Mutating a nanobody against ThiS

A glutamate on a β-strand is the landmark of this site, with a nonpolar patch nearby where the strand lies against a helix. The target is ThiS, a thiamine biosynthesis protein from Gammaproteobacteria, and the binder is a nanobody.

Target sequence: MSKLIINLNGDNVELNSNNLSDLLIAQAPKDRPFAVEINGIIVPSSDFDNFKLTNNDRIEIIAAVGGG

Starting nanobody: QVQLQESGGGSVQAGGSLRLSCVASGSVSSISATDWYRQAPGKQRELVAGINRGGSTYYGDFVKGRFTISRDNAKNTVYLQMDSLKPEDTAVYYCAAKTKISRIISRLYWGHGTQVTVSS

Co-folded model of the target and the binder:
């Protein structure tokens, strides 16, 4: 269906979905908390399932760092 | 770890033809598809054509049968034959190689681009 060219954590990637939730299933850490920033704006976790990505979006998946 | 080099760009009159080449090196066995994109000044980069590992081809709507993508696996080279060129085809043409990260995500590697100029 949709093919997007996006920036994910600094890398150019092609994504065969426009759903943020599909991206997160594929790439978010499974063993610790994370935040999502899209185009400089934090996306709350309550919005993950309904968020639609667009071409050229810049996505940062920001994992919690170790205990410090 | 894929490097791409485009060649074959240049200036032609409207109605003319050019053949672009994209030579891949590095981890070429990992390439799942190779695409051509173009970008005119002030415009967004747009898909022109692509070919996957299995040989299936796809084209942007504006191509309308004027361009043909093909591949020579022995030379790790993908070609774009551009016929019936129009001034609107003037752009920098980029080769892009895709390597899969997951079922829905591919890493993109870009060439440096080759200029195509079509004068009326």
């Amino acid at each position: 269906m949709s093919k997007l060219i996006i920036n994910l954590n600094g890398d150019n990637v092609e994504l065969n979905s426009n759903n943020l939730s599909d991206l997160l299933i594929a790439q978010a850490p499974k063993d610790r908390p994370f935040a999502v920033e899209i185009n400089g704006i934090i996306v709350p976790s309550s919005d993950f399932d309904n968020f639609k990505l667009t071409n050229n979006d810049r996505i940062e998946i920001i994992a919690a760092v170790g205990g410090g | 770890q894929v490097q791409l080099q485009e060649s074959g760009g240049g200036s032609v009159q409207a109605g003319g033809s050019l053949r672009l080449s994209c030579v891949a090196s590095g981890s070429v066995s990992s390439i799942s598809a190779t695409d051509w994109y173009r970008q005119a000044p002030g415009k967004q980069r747009e898909l022109v054509a692509g070919i996957n590992r299995g040989g299936s081809t796809y084209y942007g709507d504006f191509v309308k049968g004027r361009f043909t993508i093909s591949r020579d696996n022995a030379k790790n080279t993908v070609y774009l034959q551009m016929d019936s060129l129009k001034p609107e085809d003037t752009a920098v043409y980029y080769c892009a190689a895709k390597t899969k990260i997951s079922r829905i995500i591919s890493r993109l590697y870009w060439g440096h681009g080759t200029q195509v100029t079509v004068s009326s």

Every structure here, and every gain or loss, is a computational estimate rather than a measurement. Numbering runs sequentially along each chain, not by an antibody scheme. The target residues discussed are numbered 27 or below, and the binder's 35 or above.

The glutamate is E14. The binder's CDR3 runs alongside its strand, making backbone hydrogen bonds to N12, E14 and the loop residue N16, and reaches over to the helix bearing D22, L23, A26 and Q27. Each mutant is made from the best design so far, the template, and compared with it.

1. S102→D and R107→N. In CDR3, S102 grazes the target's A26, while R107 packs against D11 and forms a salt bridge with it. Carrying these mutations, the complex is predicted to be far less stable than the template. The mutant cannot be placed reliably on the target. Asparagine is too short and lacks the charge to replace arginine, and the new aspartate adds negative charge near an acidic site, so either could be responsible.

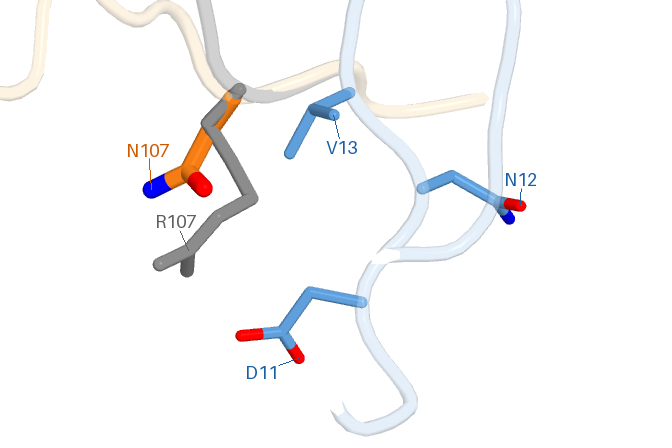
R107→N laid onto the template's pose near D11, N12 and V13, with the old side chain gray, the new one orange and target residues blue. In every panel, a dashed line is a polar contact in that particular model; some don't hold up in repeat predictions, and the text doesn't count them.

2. K98→I and R103→Q. K98 lies against the target's E14 and pairs with its charge, though it is also near the like-charged K3; R103 only brushes N16. By the model's reckoning, this mutant is a much weaker binder than the template. Its position is uncertain. Both mutations remove a positive charge, and I suspect that leaving E14 without its partner outweighs any relief near K3.

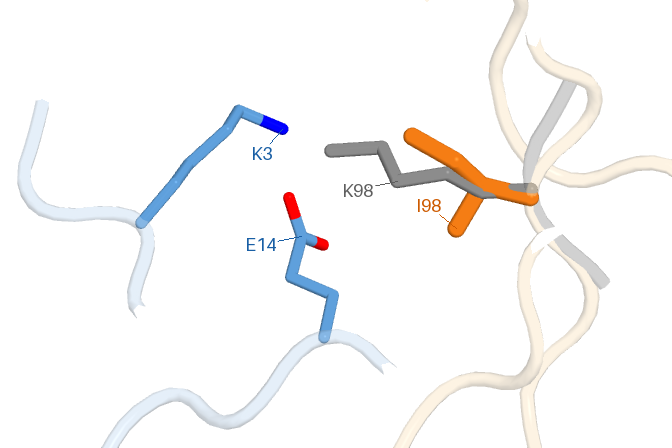
K98→I with the target's K3 and E14.

3. K98→R and I101→L. K98 is E14's salt-bridge partner, and I101 makes glancing contact with the target's V13 and Q27. The binder is predicted to underperform the template by a wide margin, and no dependable arrangement emerges. Both mutations are conservative, and the contacts do not explain the loss. Arginine's longer reach or leucine's different branching may matter.

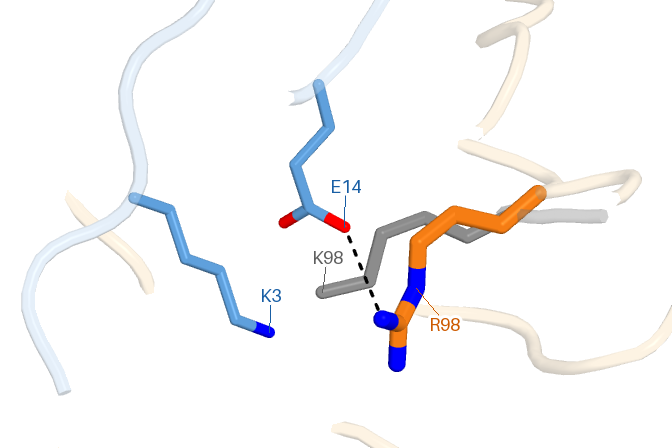
K98→R beside K3 and E14 of the target.

4. I104→Y and S106→A. I104 rests on the target's L15, D22 and A26 and bonds through its backbone to N16; S106 makes a backbone bond to E14. With this pair, the modelled complex looks much less stable than the template. The docking is unresolved. Alanine can still make a backbone bond, so the bulky tyrosine between strand and helix is the more obvious suspect, though it is not tested alone.

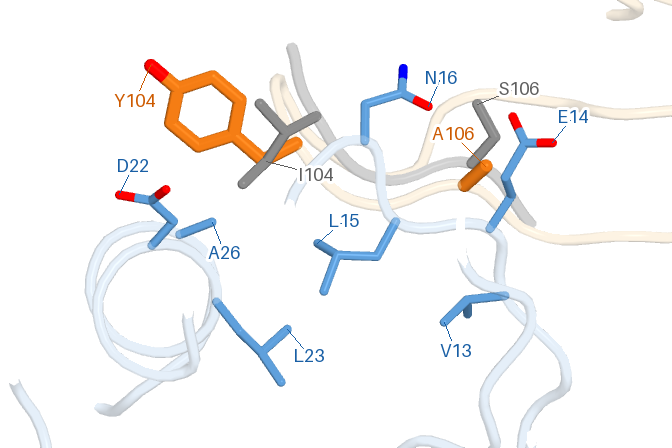
I104→Y and S106→A laid onto the template's pose, with target residues including E14, L15, D22 and A26.

5. K98→N and S106→L. Both original residues engage the target's E14, K98 through its side chain and S106 through its main chain. The model makes this mutant a far weaker binder than the template and finds no convincing placement for it. Neutral asparagine cannot supply the salt bridge, which may leave E14 poorly compensated next to the binder's own D35. Leucine's share is unknown.

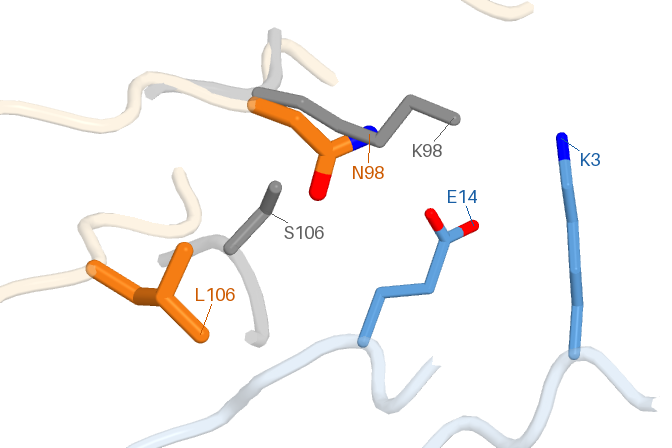
S106→L and K98→N laid onto the template's pose near K3 and E14.

6. R103→S and I104→Y. R103 sits at the fringe of the target's N16, and I104 covers L15, D22 and A26. In the prediction, the binder falls far short of the template. This time there are contacts to read: S103 makes a hydrogen bond to N16 involving backbone, and Y104 keeps the backbone bond to N16 and the packing on D22, but loses L15 and A26. The ring probably cannot settle where isoleucine does, and the added bond apparently fails to compensate.

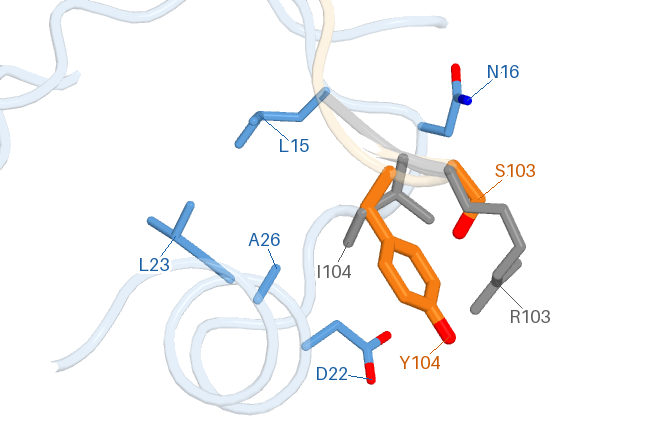
I104→Y and R103→S with the target's L15, N16, D22, L23 and A26.

7. I104→L and L108→F. I104 spans the target's strand and helix, while L108 packs on I5, N12, V13 and E14 and bonds to N12's backbone. Carrying both mutations, the complex is computed to be far less stable than the template, with no trustworthy geometry. Both positions stay hydrophobic, so shape may be the issue: leucine lacks isoleucine's β-branch, and phenylalanine needs more room than leucine.

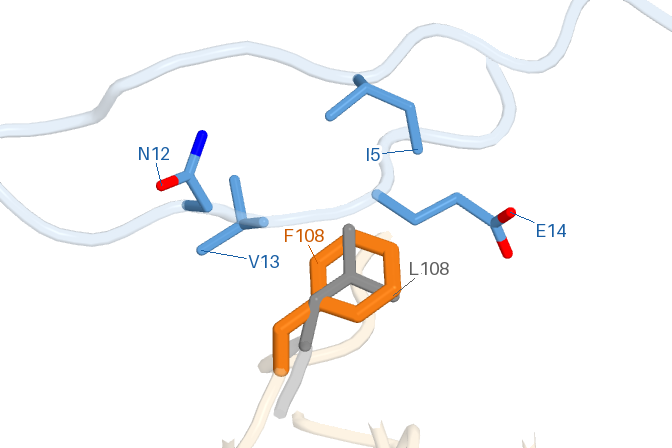
L108→F against the target's I5, N12, V13 and E14.

8. I104→A and L108→R. These positions supply nonpolar packing at opposite ends of the paired strand, on the target's L15 and around I5 and V13. By the model's estimate, the mutant binds much more weakly than the template. Where it would sit is unclear. Alanine gives up most of one packing surface and arginine brings a long, charged side chain to the other; either could be costly.

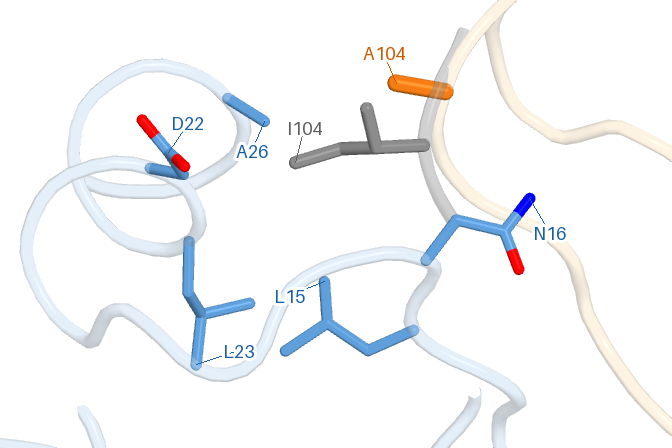
I104→A laid onto the template's pose near L15, N16, D22, L23 and A26.

9. I105→W and S106→Y. I105 nestles among the target's V13, L15, L23 and Q27, and S106 pairs with E14's backbone. The binder's predicted performance is far below the template's, and the model does not settle on a complex. Tryptophan is probably too large for the space between strand and helix, although the adjacent tyrosine could contribute.

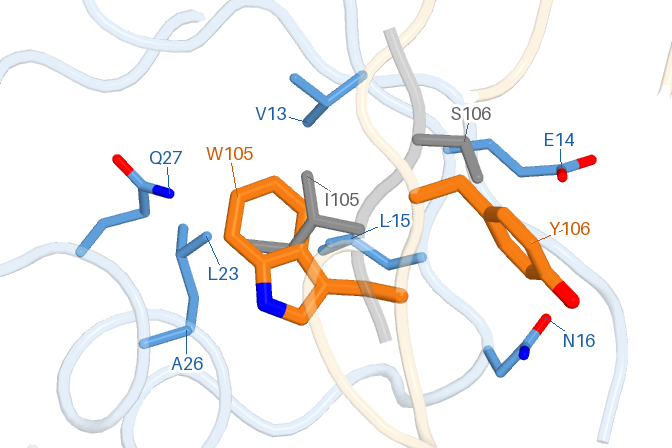
I105→W and S106→Y with target residues including V13, E14, L15, L23 and Q27.

10. I101→G and L108→F. I101 lightly touches the target's V13 and Q27; L108 lies across the strand and I5. With these mutations, the predicted complex is much less stable than the template, and its orientation is undetermined. Phenylalanine at 108 has now appeared in two poor mutants, which suggests crowding, but glycine could also loosen CDR3.

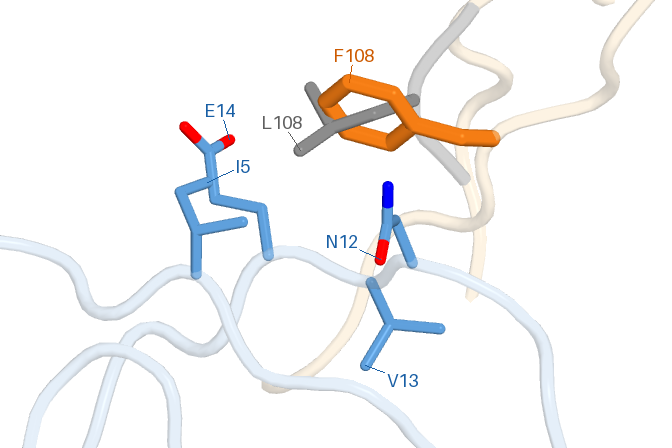
L108→F near I5, N12, V13 and E14 of the target.

11. I104→H and S106→M. I104 packs on the target's L15 and the helix, and S106 contributes its backbone bond to E14. The model rates this mutant a far weaker binder than the template and cannot dock it with any certainty. A flat, polar imidazole is likely a poor substitute for isoleucine against L15 and A26. Methionine's effect cannot be separated out.

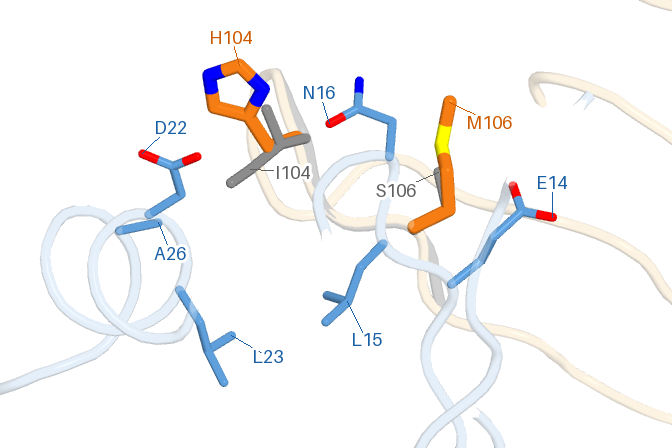
I104→H and S106→M with target residues including E14, L15, D22 and A26.

12. S106→N and R107→L. S106 bonds to the target's E14 through the backbone, and R107 pairs with D11. The binder is expected to underperform the template badly. No credible binding mode appears. Leucine could offer D11 some packing but no countercharge, so the lost salt bridge is a plausible cause, as in mutant 1.

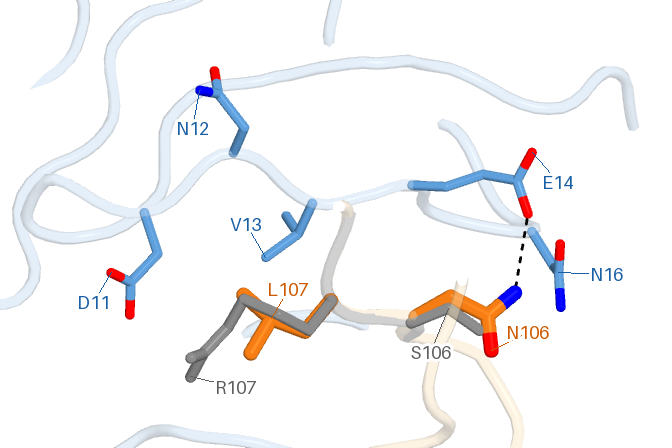
S106→N and R107→L alongside the target's D11, N12, V13, E14 and N16.

13. S106→K and L108→V. S106 pairs with the target's E14 backbone; L108 pairs with N12 and packs on I5, N12, V13 and E14. Carrying these mutations, the complex is predicted to be more stable than the template, and this mutant becomes the new template. Both backbone bonds persist. V108 still packs on N12, V13 and E14 but no longer reaches I5, and the binder's framework Y37 loses I5 too. β-branched valine may favor the extended backbone, and lysine may suit the acidic surroundings, though it makes no salt bridge. Neither can be credited alone.

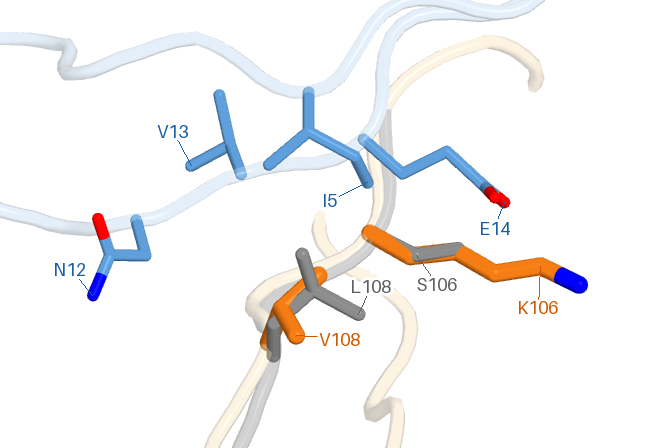
L108→V and S106→K with the target's I5, N12, V13 and E14.

14. R53→S and Y58→H. Both residues belong to CDR2, and neither has a persistent contact with the target. By the model's reckoning, the mutant is a stronger binder than the template, so these mutations are carried forward along with K106 and V108. The new residues also stay clear of the target, and the binder's I105 loses its contact with L23. The contacts do not account for the gain; an indirect effect on the nanobody's conformation is possible.

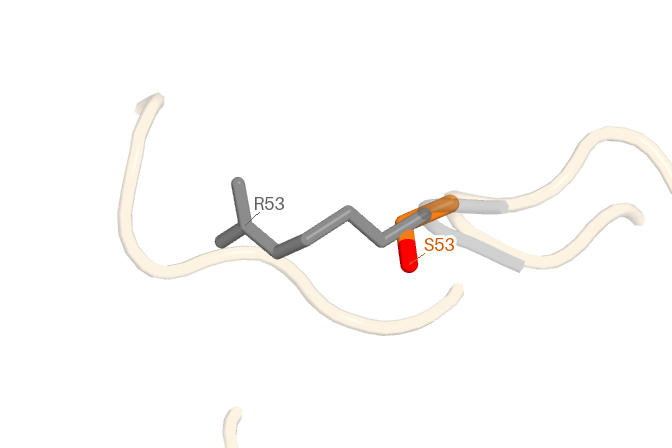
R53→S, with no target residue close enough to be drawn.

15. S102→W and V108→Y. S102 skims the target's A26, while V108 packs on N12, V13 and E14 and bonds to N12's backbone. The binder is computed to perform far worse than the template, and its placement is doubtful. Tyrosine follows phenylalanine and arginine as a large residue at 108 in a poor mutant, consistent with limited room, but tryptophan near the helix could also interfere.

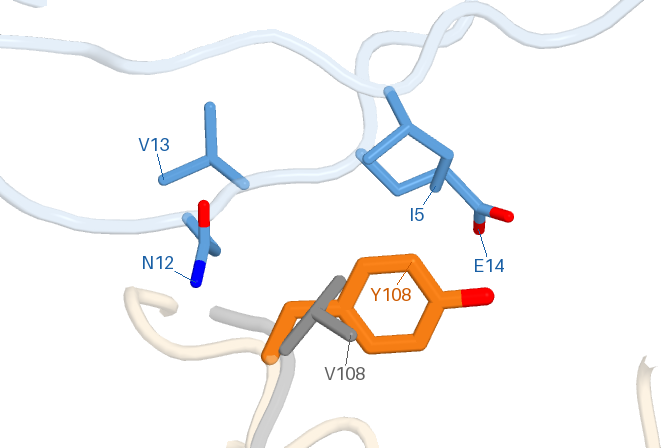
V108→Y laid onto the template's pose near I5, N12, V13 and E14.

16. R103→N and I105→R. R103 has only slight contact with the target's N16, whereas I105 packs on V13, L15 and Q27. With this pair, the modelled complex is far less stable than the template. It has no well-defined structure. Putting a charged guanidinium against V13 and L15 seems the likelier problem, although every mutant that replaces R103 has also fared poorly.

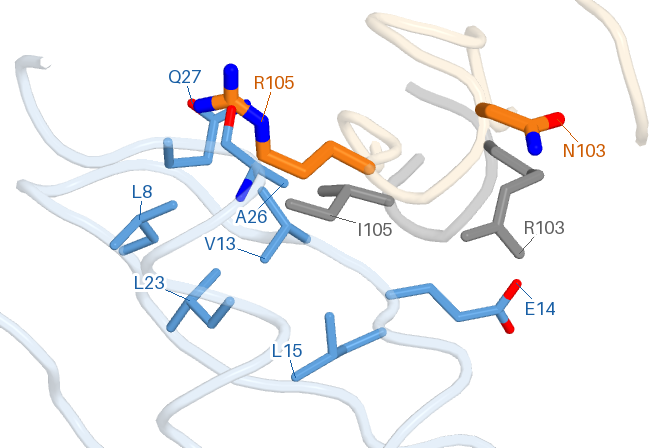
I105→R and R103→N laid onto the template's pose, with target residues including V13, L15, L23 and Q27.

17. K106→G and R107→S. K106 holds the backbone bond to the target's E14, and R107 the salt bridge to D11. The model judges this mutant a much weaker binder than the template and leaves its position unsettled. Two positive charges vanish beside an acidic strand, and glycine may make the paired segment too flexible. Both effects could contribute.

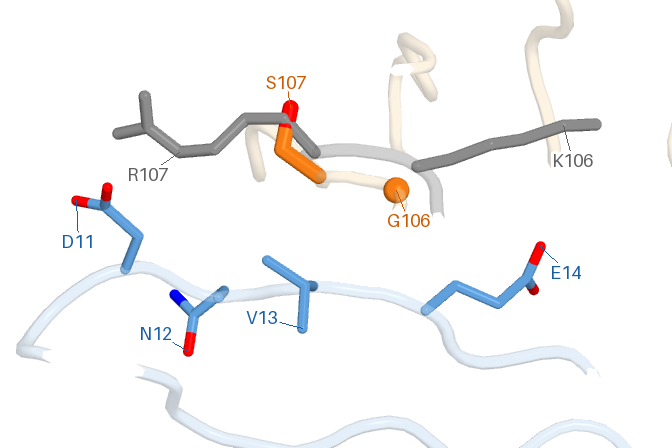
K106→G and R107→S laid onto the template's pose along D11, N12, V13 and E14.

18. I104→L and I105→G. In the template, I104 packs on the target's L15 and D22 and bonds to N16's backbone, and I105 contacts V13, L15 and Q27. The binder is predicted to lag far behind the template, without a reliable fit to the target. Glycine removes the side chain at 105 while leucine reshapes its neighbor, which probably undoes the packing around L15.

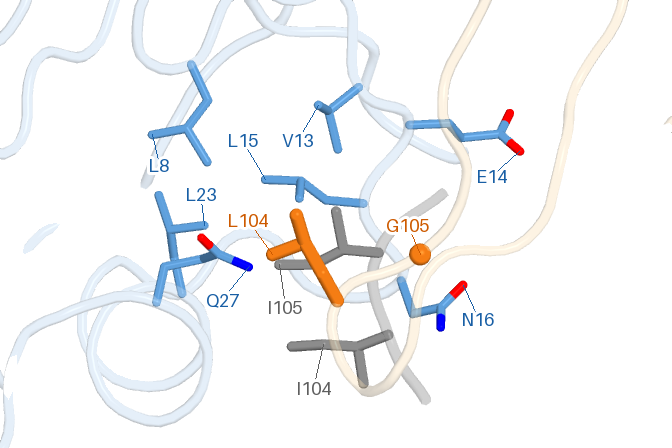
I104→L and I105→G with target residues including V13, L15, N16 and Q27.

The best design overall is mutant 14, carrying R53→S, Y58→H, S106→K and L108→V. It is predicted to bind far better than the starting nanobody, and its interface is modelled with confidence.

Final sequence: QVQLQESGGGSVQAGGSLRLSCVASGSVSSISATDWYRQAPGKQRELVAGINSGGSTHYGDFVKGRFTISRDNAKNTVYLQMDSLKPEDTAVYYCAAKTKISRIIKRVYWGHGTQVTVSS

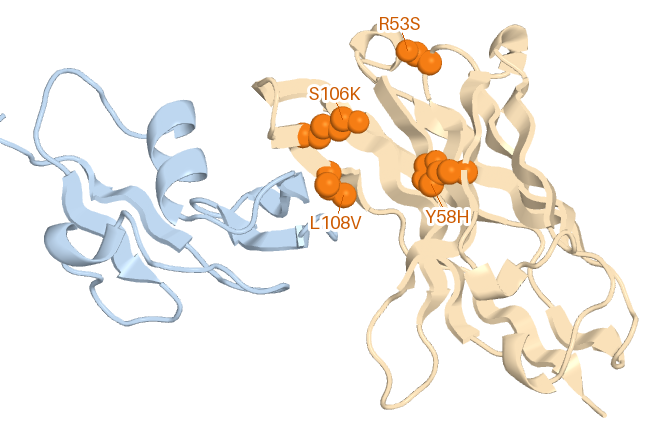
The whole final complex, with the target pale blue, the binder pale orange and side chains that differ from the start as orange spheres.

What the predictions favor on this target is a CDR3 that pairs with the exposed strand, with backbone bonds from binder positions 104, 106 and 108 to the target's N16, E14 and N12. Isoleucines at 104 and 105 cover L15 and its neighbors. K98 and R107 supply positive partners for E14 and D11, and even arginine at 98 appears only in a poor mutant. Position 108 does best with a compact aliphatic residue, valine, in combination with lysine at 106. The binder's framework W110 ends up against N12, and packing on I5 appears dispensable. Serine at 53 and histidine at 58 are favored together, for reasons the interface does not reveal.

The predictions argue against neutralizing 98 or 107, putting aromatic or long charged residues at 108, and replacing either isoleucine, whether with something larger, smaller or more polar, or even with leucine at 104. Since every mutation came with a partner, these preferences are inferred from recurring patterns rather than isolated effects.